# Antibody changes against a Bacillota transcriptional repressor

The target is a transcriptional repressor from Bacillota: MISLKDLKKKVKENGYKLTPQRKAILKVLIGHNKHFISAEDILKETIKIYPNLNITTIYRNLEILEDINMLHKTKDNNTALYCLICEESHHHHIICKICGKTEIIDFCPLKKFSDLVKEKNFILTDHKIELYGYCEDCKKDLNP

The starting antibody Fv, numbered sequentially along each chain: VH: QITLKESGPTLVKPTQTLTLTCTVSGFDMTKVNFHWIRQPPGKALEWLGVIWLNGDKDYNAAFMSRLTITKDNSKNQVVLTMNNMDPVDTATYYCARQDRNRNKRDYWGQGTLVTVSS VL: DIQMTQSPSSLSASVGDRVTITCKASQDIFRGVAWYQQKPGKAPKLLIYDIRSRNTGVPDRFSGSGYGTDFTFTISSLQPEDIATYFCQQIYEPPLTFGQGTKLEIK

All structures and binding outcomes here are computed predictions, not measurements.

## Light-chain D50->Q

Does D50->Q in CDR-L2 make a better, worse or equivalent binder? A worse one, by prediction, so the starting design stays. The change removes a negative charge and lengthens the side chain, but neither version docks reliably enough for contacts to explain the result.

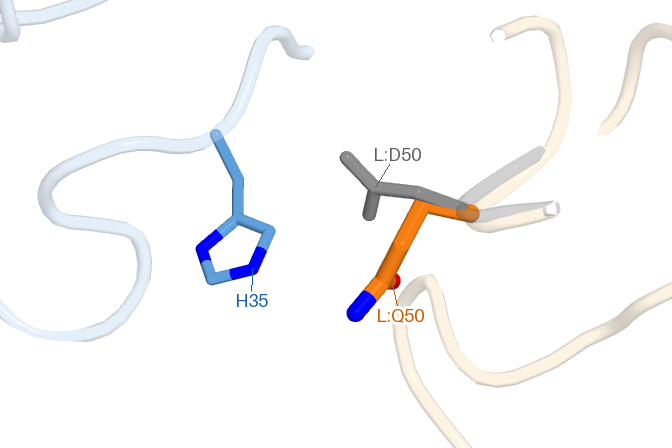
Light-chain D50->Q near target H35, with the old binder laid onto the new pose, the old side chain gray, the new one orange and target residues blue. Throughout, dashed lines are the polar contacts of just the one model drawn; some don't hold up in repeat predictions, and the text doesn't count them.

## Light-chain R31->S

Keep or toss R31->S in CDR-L1? Toss; predicted binding worsens. A long, positive side chain gives way to a small, polar one. Both placements on the target are uncertain, so no particular contact can be blamed.

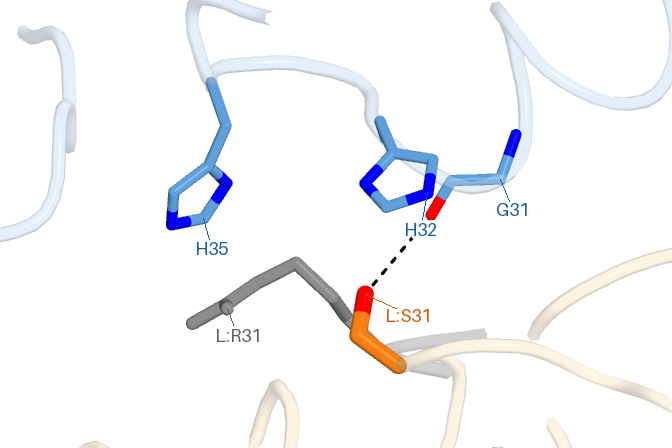
Light-chain R31->S near target G31, H32 and H35.

## Light-chain G32->Q

In what direction, if any, does G32->Q in CDR-L1 move binding? Upward, in the prediction. With glycine the binder has no dependable pose, whereas glutamine rests against target G31 and hydrogen-bonds to its backbone. Lacking a side chain, that helical target glycine plausibly leaves room for an amide to reach in. This candidate becomes the best design so far.

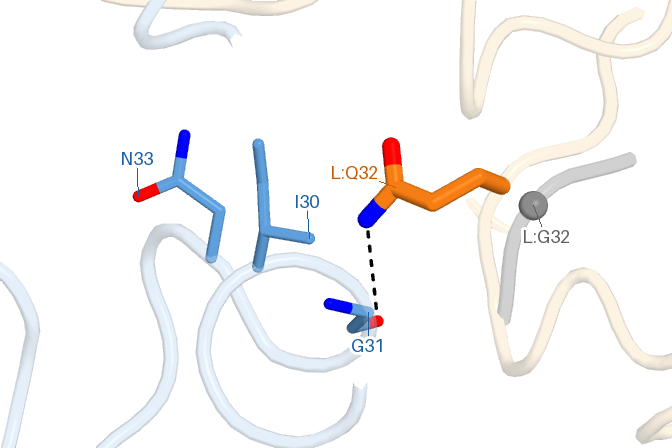
Light-chain G32->Q near target I30, G31 and N33.

## Light-chain D50->S

Suppose D50->S is introduced. What happens to binding? It is expected to weaken sharply, so aspartate stays. In the best design so far, D50 hydrogen-bonds to H35 in a target loop; with serine, docking becomes uncertain. A short, neutral hydroxyl is probably a poor substitute for the carboxylate.

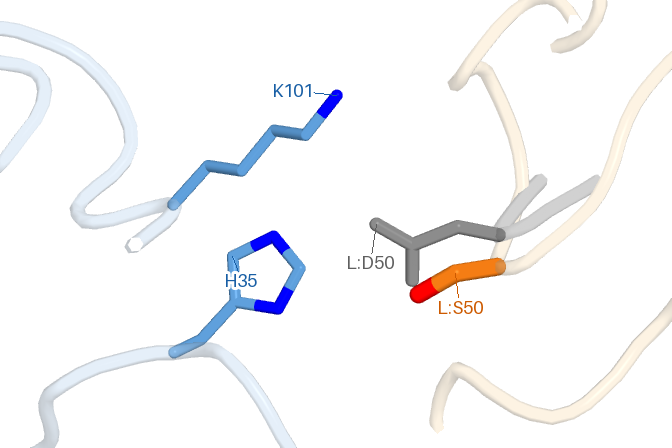
Light-chain D50->S near target H35 and K101.

## Heavy-chain N33->A

Does the candidate with N33->A in CDR-H1 bind more tightly than the best design so far? No, it is predicted to bind about as tightly, and is not adopted. Asparagine only grazes target M1 and alanine makes no lasting contact, so there seems little to lose.

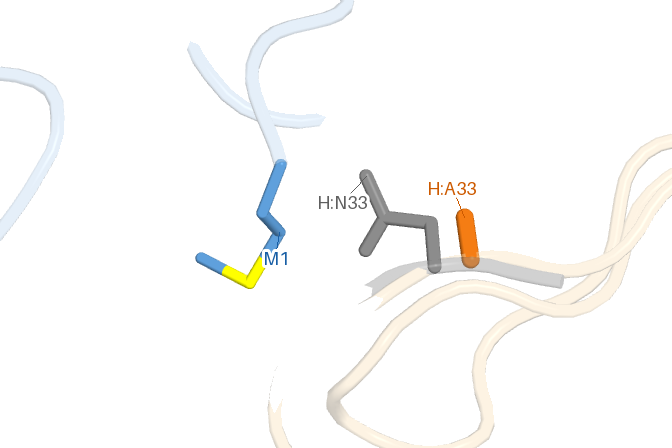
Heavy-chain N33->A near target M1.

## Light-chain R52->D

Is the binder better, worse or equivalent with R52->D in CDR-L2? Far worse, as modelled, so arginine remains. R52 lies against target D137 and forms a salt bridge with target D141, while the candidate finds no reliable placement. Reversing the charge likely turns attraction to this acidic helix into repulsion.

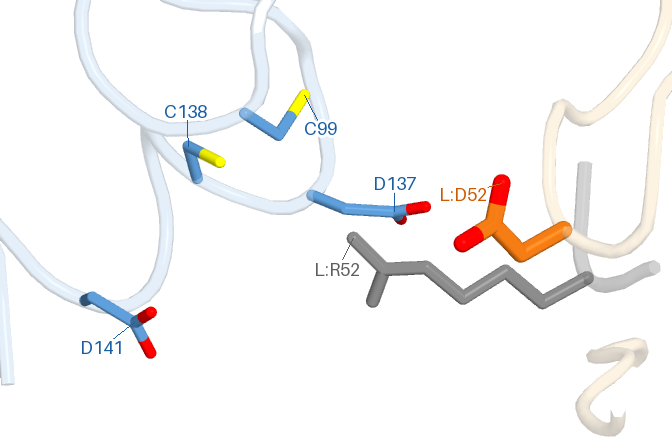
Light-chain R52->D near target C99, D137, C138 and D141.

## Light-chain Q32->H

Should Q32->H be kept or tossed? Tossed; computed binding falls steeply. Glutamine hydrogen-bonds to the backbone of target G31, but with histidine the complex is poorly defined. Histidine can also donate hydrogen bonds, so glutamine's advantage may be its flexible reach, which neither a rigid ring nor glycine supplies.

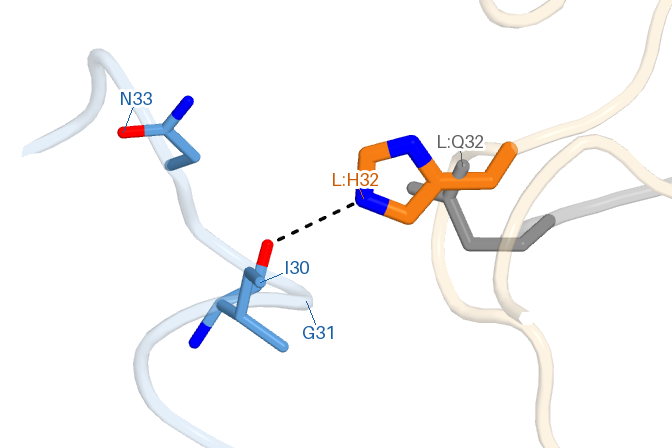
Light-chain Q32->H near target I30, G31 and N33.

## Light-chain R31->Y

Which way, if any, does R31->Y move binding? Far downward, by prediction, and arginine stays. R31 both presses against target H35 and hydrogen-bonds to it; tyrosine leaves the docking unresolved. Since serine also loses here, the position seems to favor a long, flexible, positive donor over a hydroxyl on either a small or a large side chain.

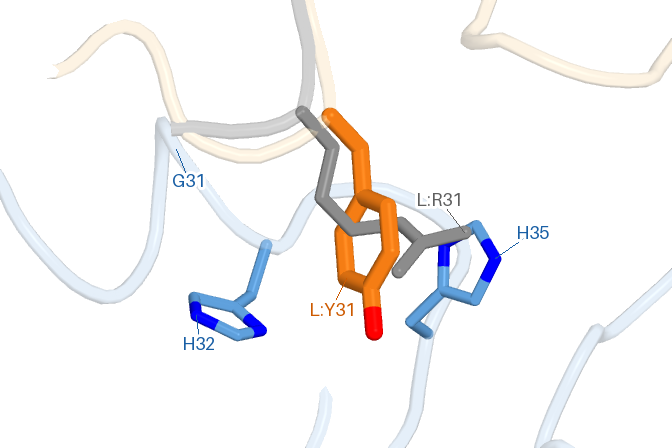
Light-chain R31->Y near target G31, H32 and H35.

## Heavy-chain N33->D

If N33->D is introduced, what happens to binding? It is predicted to improve, and the change is carried forward. Asparagine brushes target M1, while aspartate holds no consistent contact. Elsewhere, light-chain D28 comes close to target E45, an ordinarily unfavorable pairing of like charges. These contacts do not explain the gain.

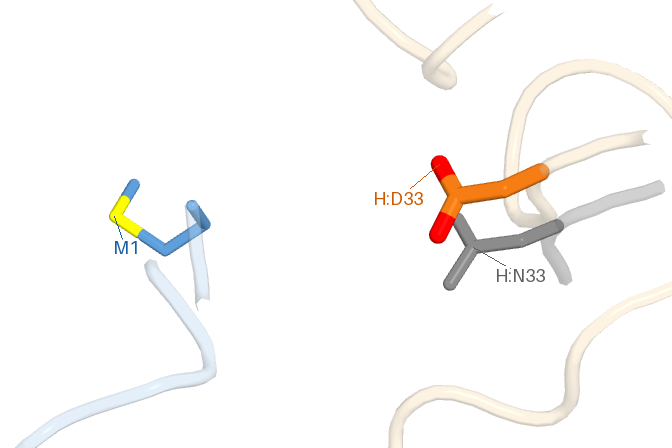
Heavy-chain N33->D near target M1.

## Heavy-chain Q98->F

Does Q98->F in CDR-H3 give tighter binding than the best design so far? No, modelled binding is about the same, so glutamine stays. Neither residue engages the target steadily, and the aromatic ring apparently has nothing to settle against in this design.

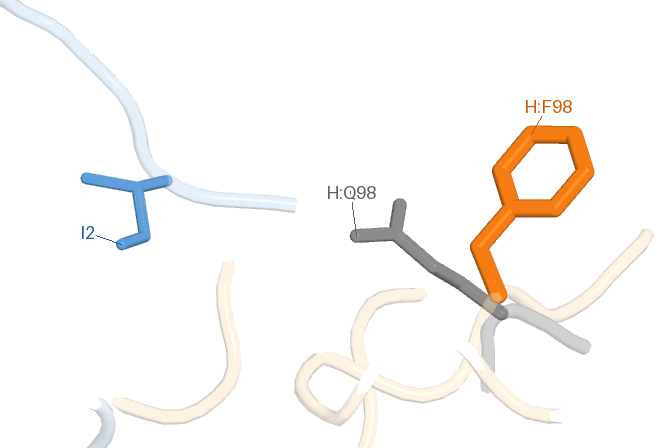
Heavy-chain Q98->F near target I2.

## Light-chain F30->W

Consider F30->W in CDR-L1: better, worse or equivalent? Much worse in the prediction, so phenylalanine is retained. F30 nestles among target V28, G31, H32 and E45, all in helices, whereas tryptophan yields no trustworthy pose. The larger double ring may not fit a surface that suits a single one.

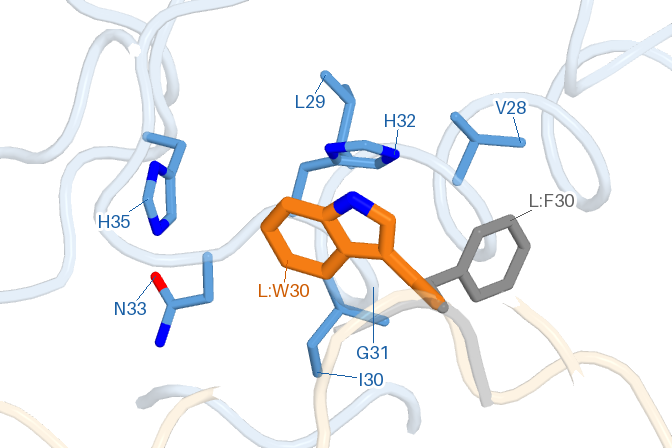
Light-chain F30->W, laid onto the earlier design's pose, near target residues including V28, G31 and H32.

## Heavy-chain W52->P and R105->M, light-chain Y92->L

Keep or toss the combination of heavy-chain W52->P and R105->M with light-chain Y92->L? Keep; predicted binding improves, and all three go forward.

In CDR-H2, W52 rests on target S3, while proline only skims target M1. Position 105 in CDR-H3 has no stable contact either way. In CDR-L3, Y92 hydrogen-bonds to the backbone of target K27 and lies against K27, I30 and G31; leucine keeps only the hydrophobic contact with I30. Heavy-chain D58 also loses its salt bridge to target K5, and light-chain F30 its contact with target E45. These losses do not account for the improvement, and no single change can be credited.

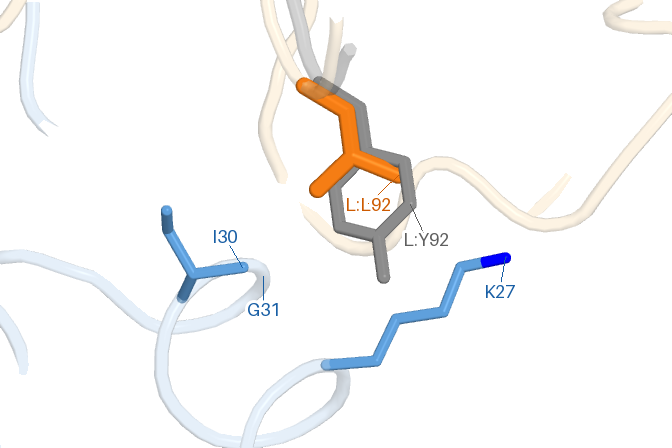
Light-chain Y92->L near target K27, I30 and G31.

## Heavy-chain F34->V, R100->Y and N101->S

In what direction, if any, do F34->V, R100->Y and N101->S together move binding? Downward, as computed, so none is kept.

Position 34 in CDR-H1 has no regular target partner before or after. In CDR-H3, the salt bridge from R100 to target E87 becomes a hydrogen bond and packing from tyrosine. N101 bonds through its backbone to target K34 and leans on I104; serine instead bonds through its backbone to target N33 and leans on K34. Light-chain F30 regains target E45. Losing the charge pair may be costly, but the changes are not separated.

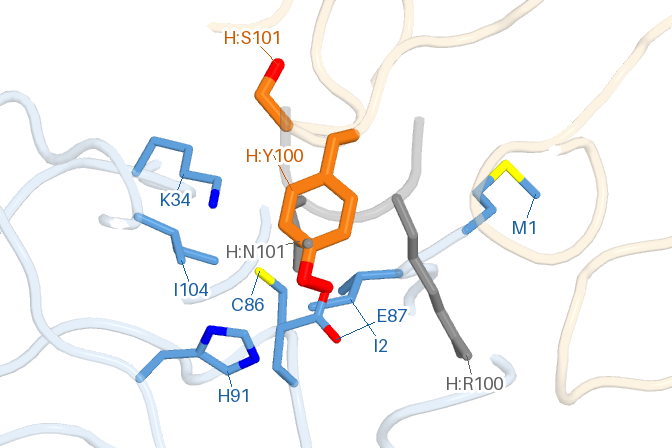
Heavy-chain R100->Y and N101->S near target residues including K34, E87 and I104.

## Heavy-chain Q98->F in the updated design

Suppose Q98->F is introduced now. What happens to binding? It is expected to improve, making this the best design so far. Glutamine now touches target M1 lightly, and phenylalanine packs against it, a natural match of ring and methionine. Heavy-chain R100 gains a hydrogen bond to the M1 backbone, heavy-chain N103 gains one to target N33, and light-chain F30 recovers target E45. The same change is neutral earlier, suggesting that the three changes adopted since bring M1 within reach.

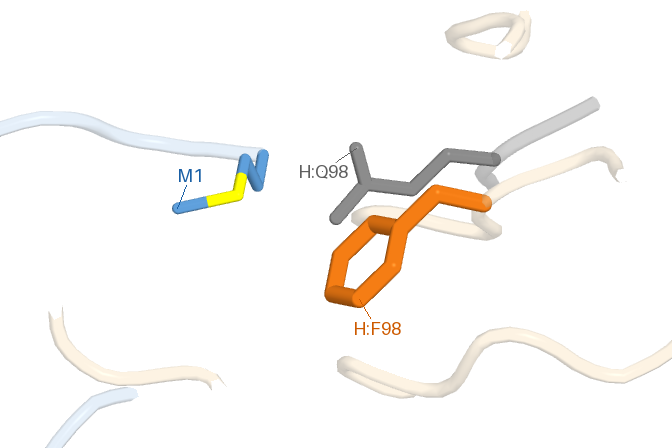
Heavy-chain Q98->F near target M1.

## Light-chain D50->N

Does the D50->N candidate bind more tightly than the best design so far? No, less tightly by prediction, and it is dropped. Aspartate hydrogen-bonds to and sits against target H35; asparagine merely brushes target N33, K34 and H35.

In the light chain, R31 also loses its hydrogen bond to target H35, R52 its bond to the target D137 backbone, and F30 its contact with target K27. New salt bridges, from heavy-chain R102 to target D106 and light-chain R54 to target D137, apparently do not compensate. Asparagine nearly matches aspartate in shape, so its loss, alongside those of glutamine and serine, points to the negative charge.

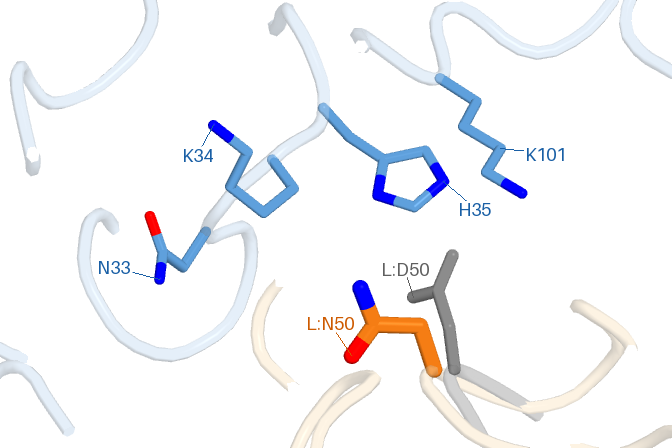
Light-chain D50->N near target N33, K34, H35 and K101.

## Heavy-chain F98->P

Is F98->P better, worse or equivalent for binding? Worse, as modelled, so phenylalanine stays. Proline gives up the ring's packing against target M1. In the heavy chain, R100 loses its hold on M1 and N103 its hydrogen bond to target N33, although D33 and N103 now meet M1 and R100 pairs with target D106. The large hydrophobic ring probably helps seat the target's N-terminus, and proline may also reshape the loop.

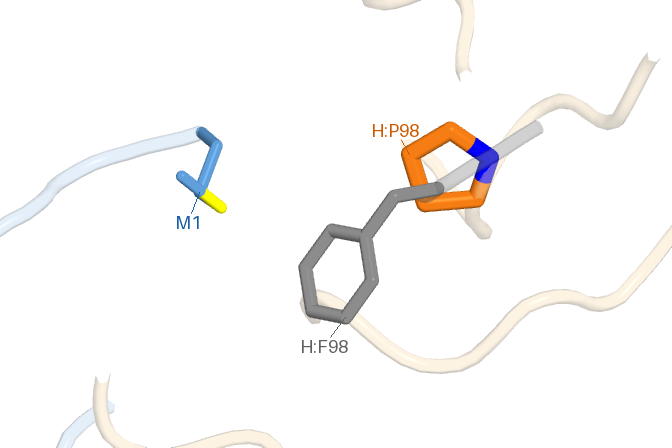
Heavy-chain F98->P near target M1.

## Heavy-chain P52->W, R100->Y and R102->Y

Keep or toss P52->W, R100->Y and R102->Y as a set? Toss; predicted binding worsens greatly.

Tryptophan reaches target M1 and S3, where proline has no lasting contact. Y100 still lies against M1, adds target C86 and bonds through its backbone to target K34, but lacks arginine's hydrogen bond to the M1 backbone. In the same loop, Y102 reduces a salt bridge with target E103 to packing. Heavy-chain D58 regains its salt bridge to target K5, while heavy-chain D56 loses one to target K9. Aromatic bulk seems a poor trade for these polar interactions, though no change is isolated.

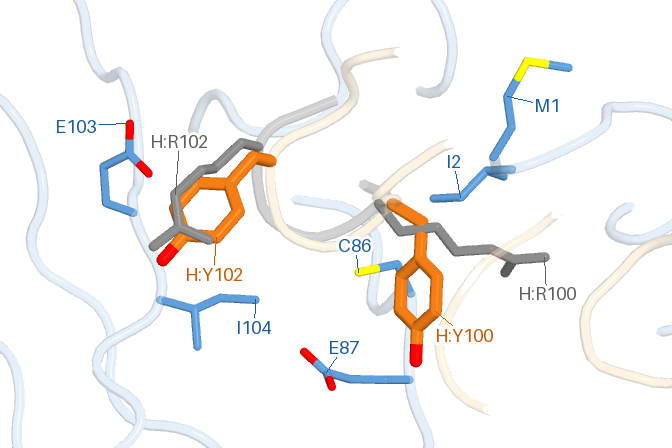
Heavy-chain R100->Y and R102->Y near target residues including M1, C86 and E103.

## The resulting design

The best design overall carries light-chain G32->Q and Y92->L with heavy-chain N33->D, W52->P, Q98->F and R105->M. It is predicted to bind far better than the start, through a confidently modelled interface.

Its sequence is: VH: QITLKESGPTLVKPTQTLTLTCTVSGFDMTKVDFHWIRQPPGKALEWLGVIPLNGDKDYNAAFMSRLTITKDNSKNQVVLTMNNMDPVDTATYYCARFDRNRNKMDYWGQGTLVTVSS VL: DIQMTQSPSSLSASVGDRVTITCKASQDIFRQVAWYQQKPGKAPKLLIYDIRSRNTGVPDRFSGSGYGTDFTFTISSLQPEDIATYFCQQILEPPLTFGQGTKLEIK

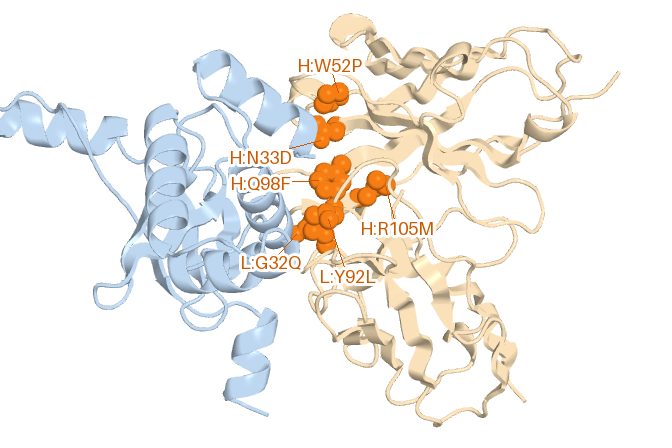
The final complex, with the target pale blue, the binder pale orange and side chains that differ from the start as orange spheres.

The predictions favor a light chain fitted closely to the target's K27 to H35 stretch. That means a single aromatic ring at light-chain 30, a glutamine at 32 reaching the backbone of target I30 and G31, and arginine at 31 and aspartate at 50 both bonding to target H35. Light-chain 52 is best left positive, facing target D137 and D141.

On the heavy chain, they favor phenylalanine at 98 against target M1, given the accompanying changes, and aspartate at 33, which ends up bonding to the M1 backbone. Arginines at 100 and 102, meeting target M1 and E103, also look useful, though that evidence comes from grouped changes.

The predictions argue against neutralizing light-chain D50, reversing the charge of light-chain R52, enlarging light-chain F30, putting rings at light-chain 31 or 32, and placing proline at heavy-chain 98.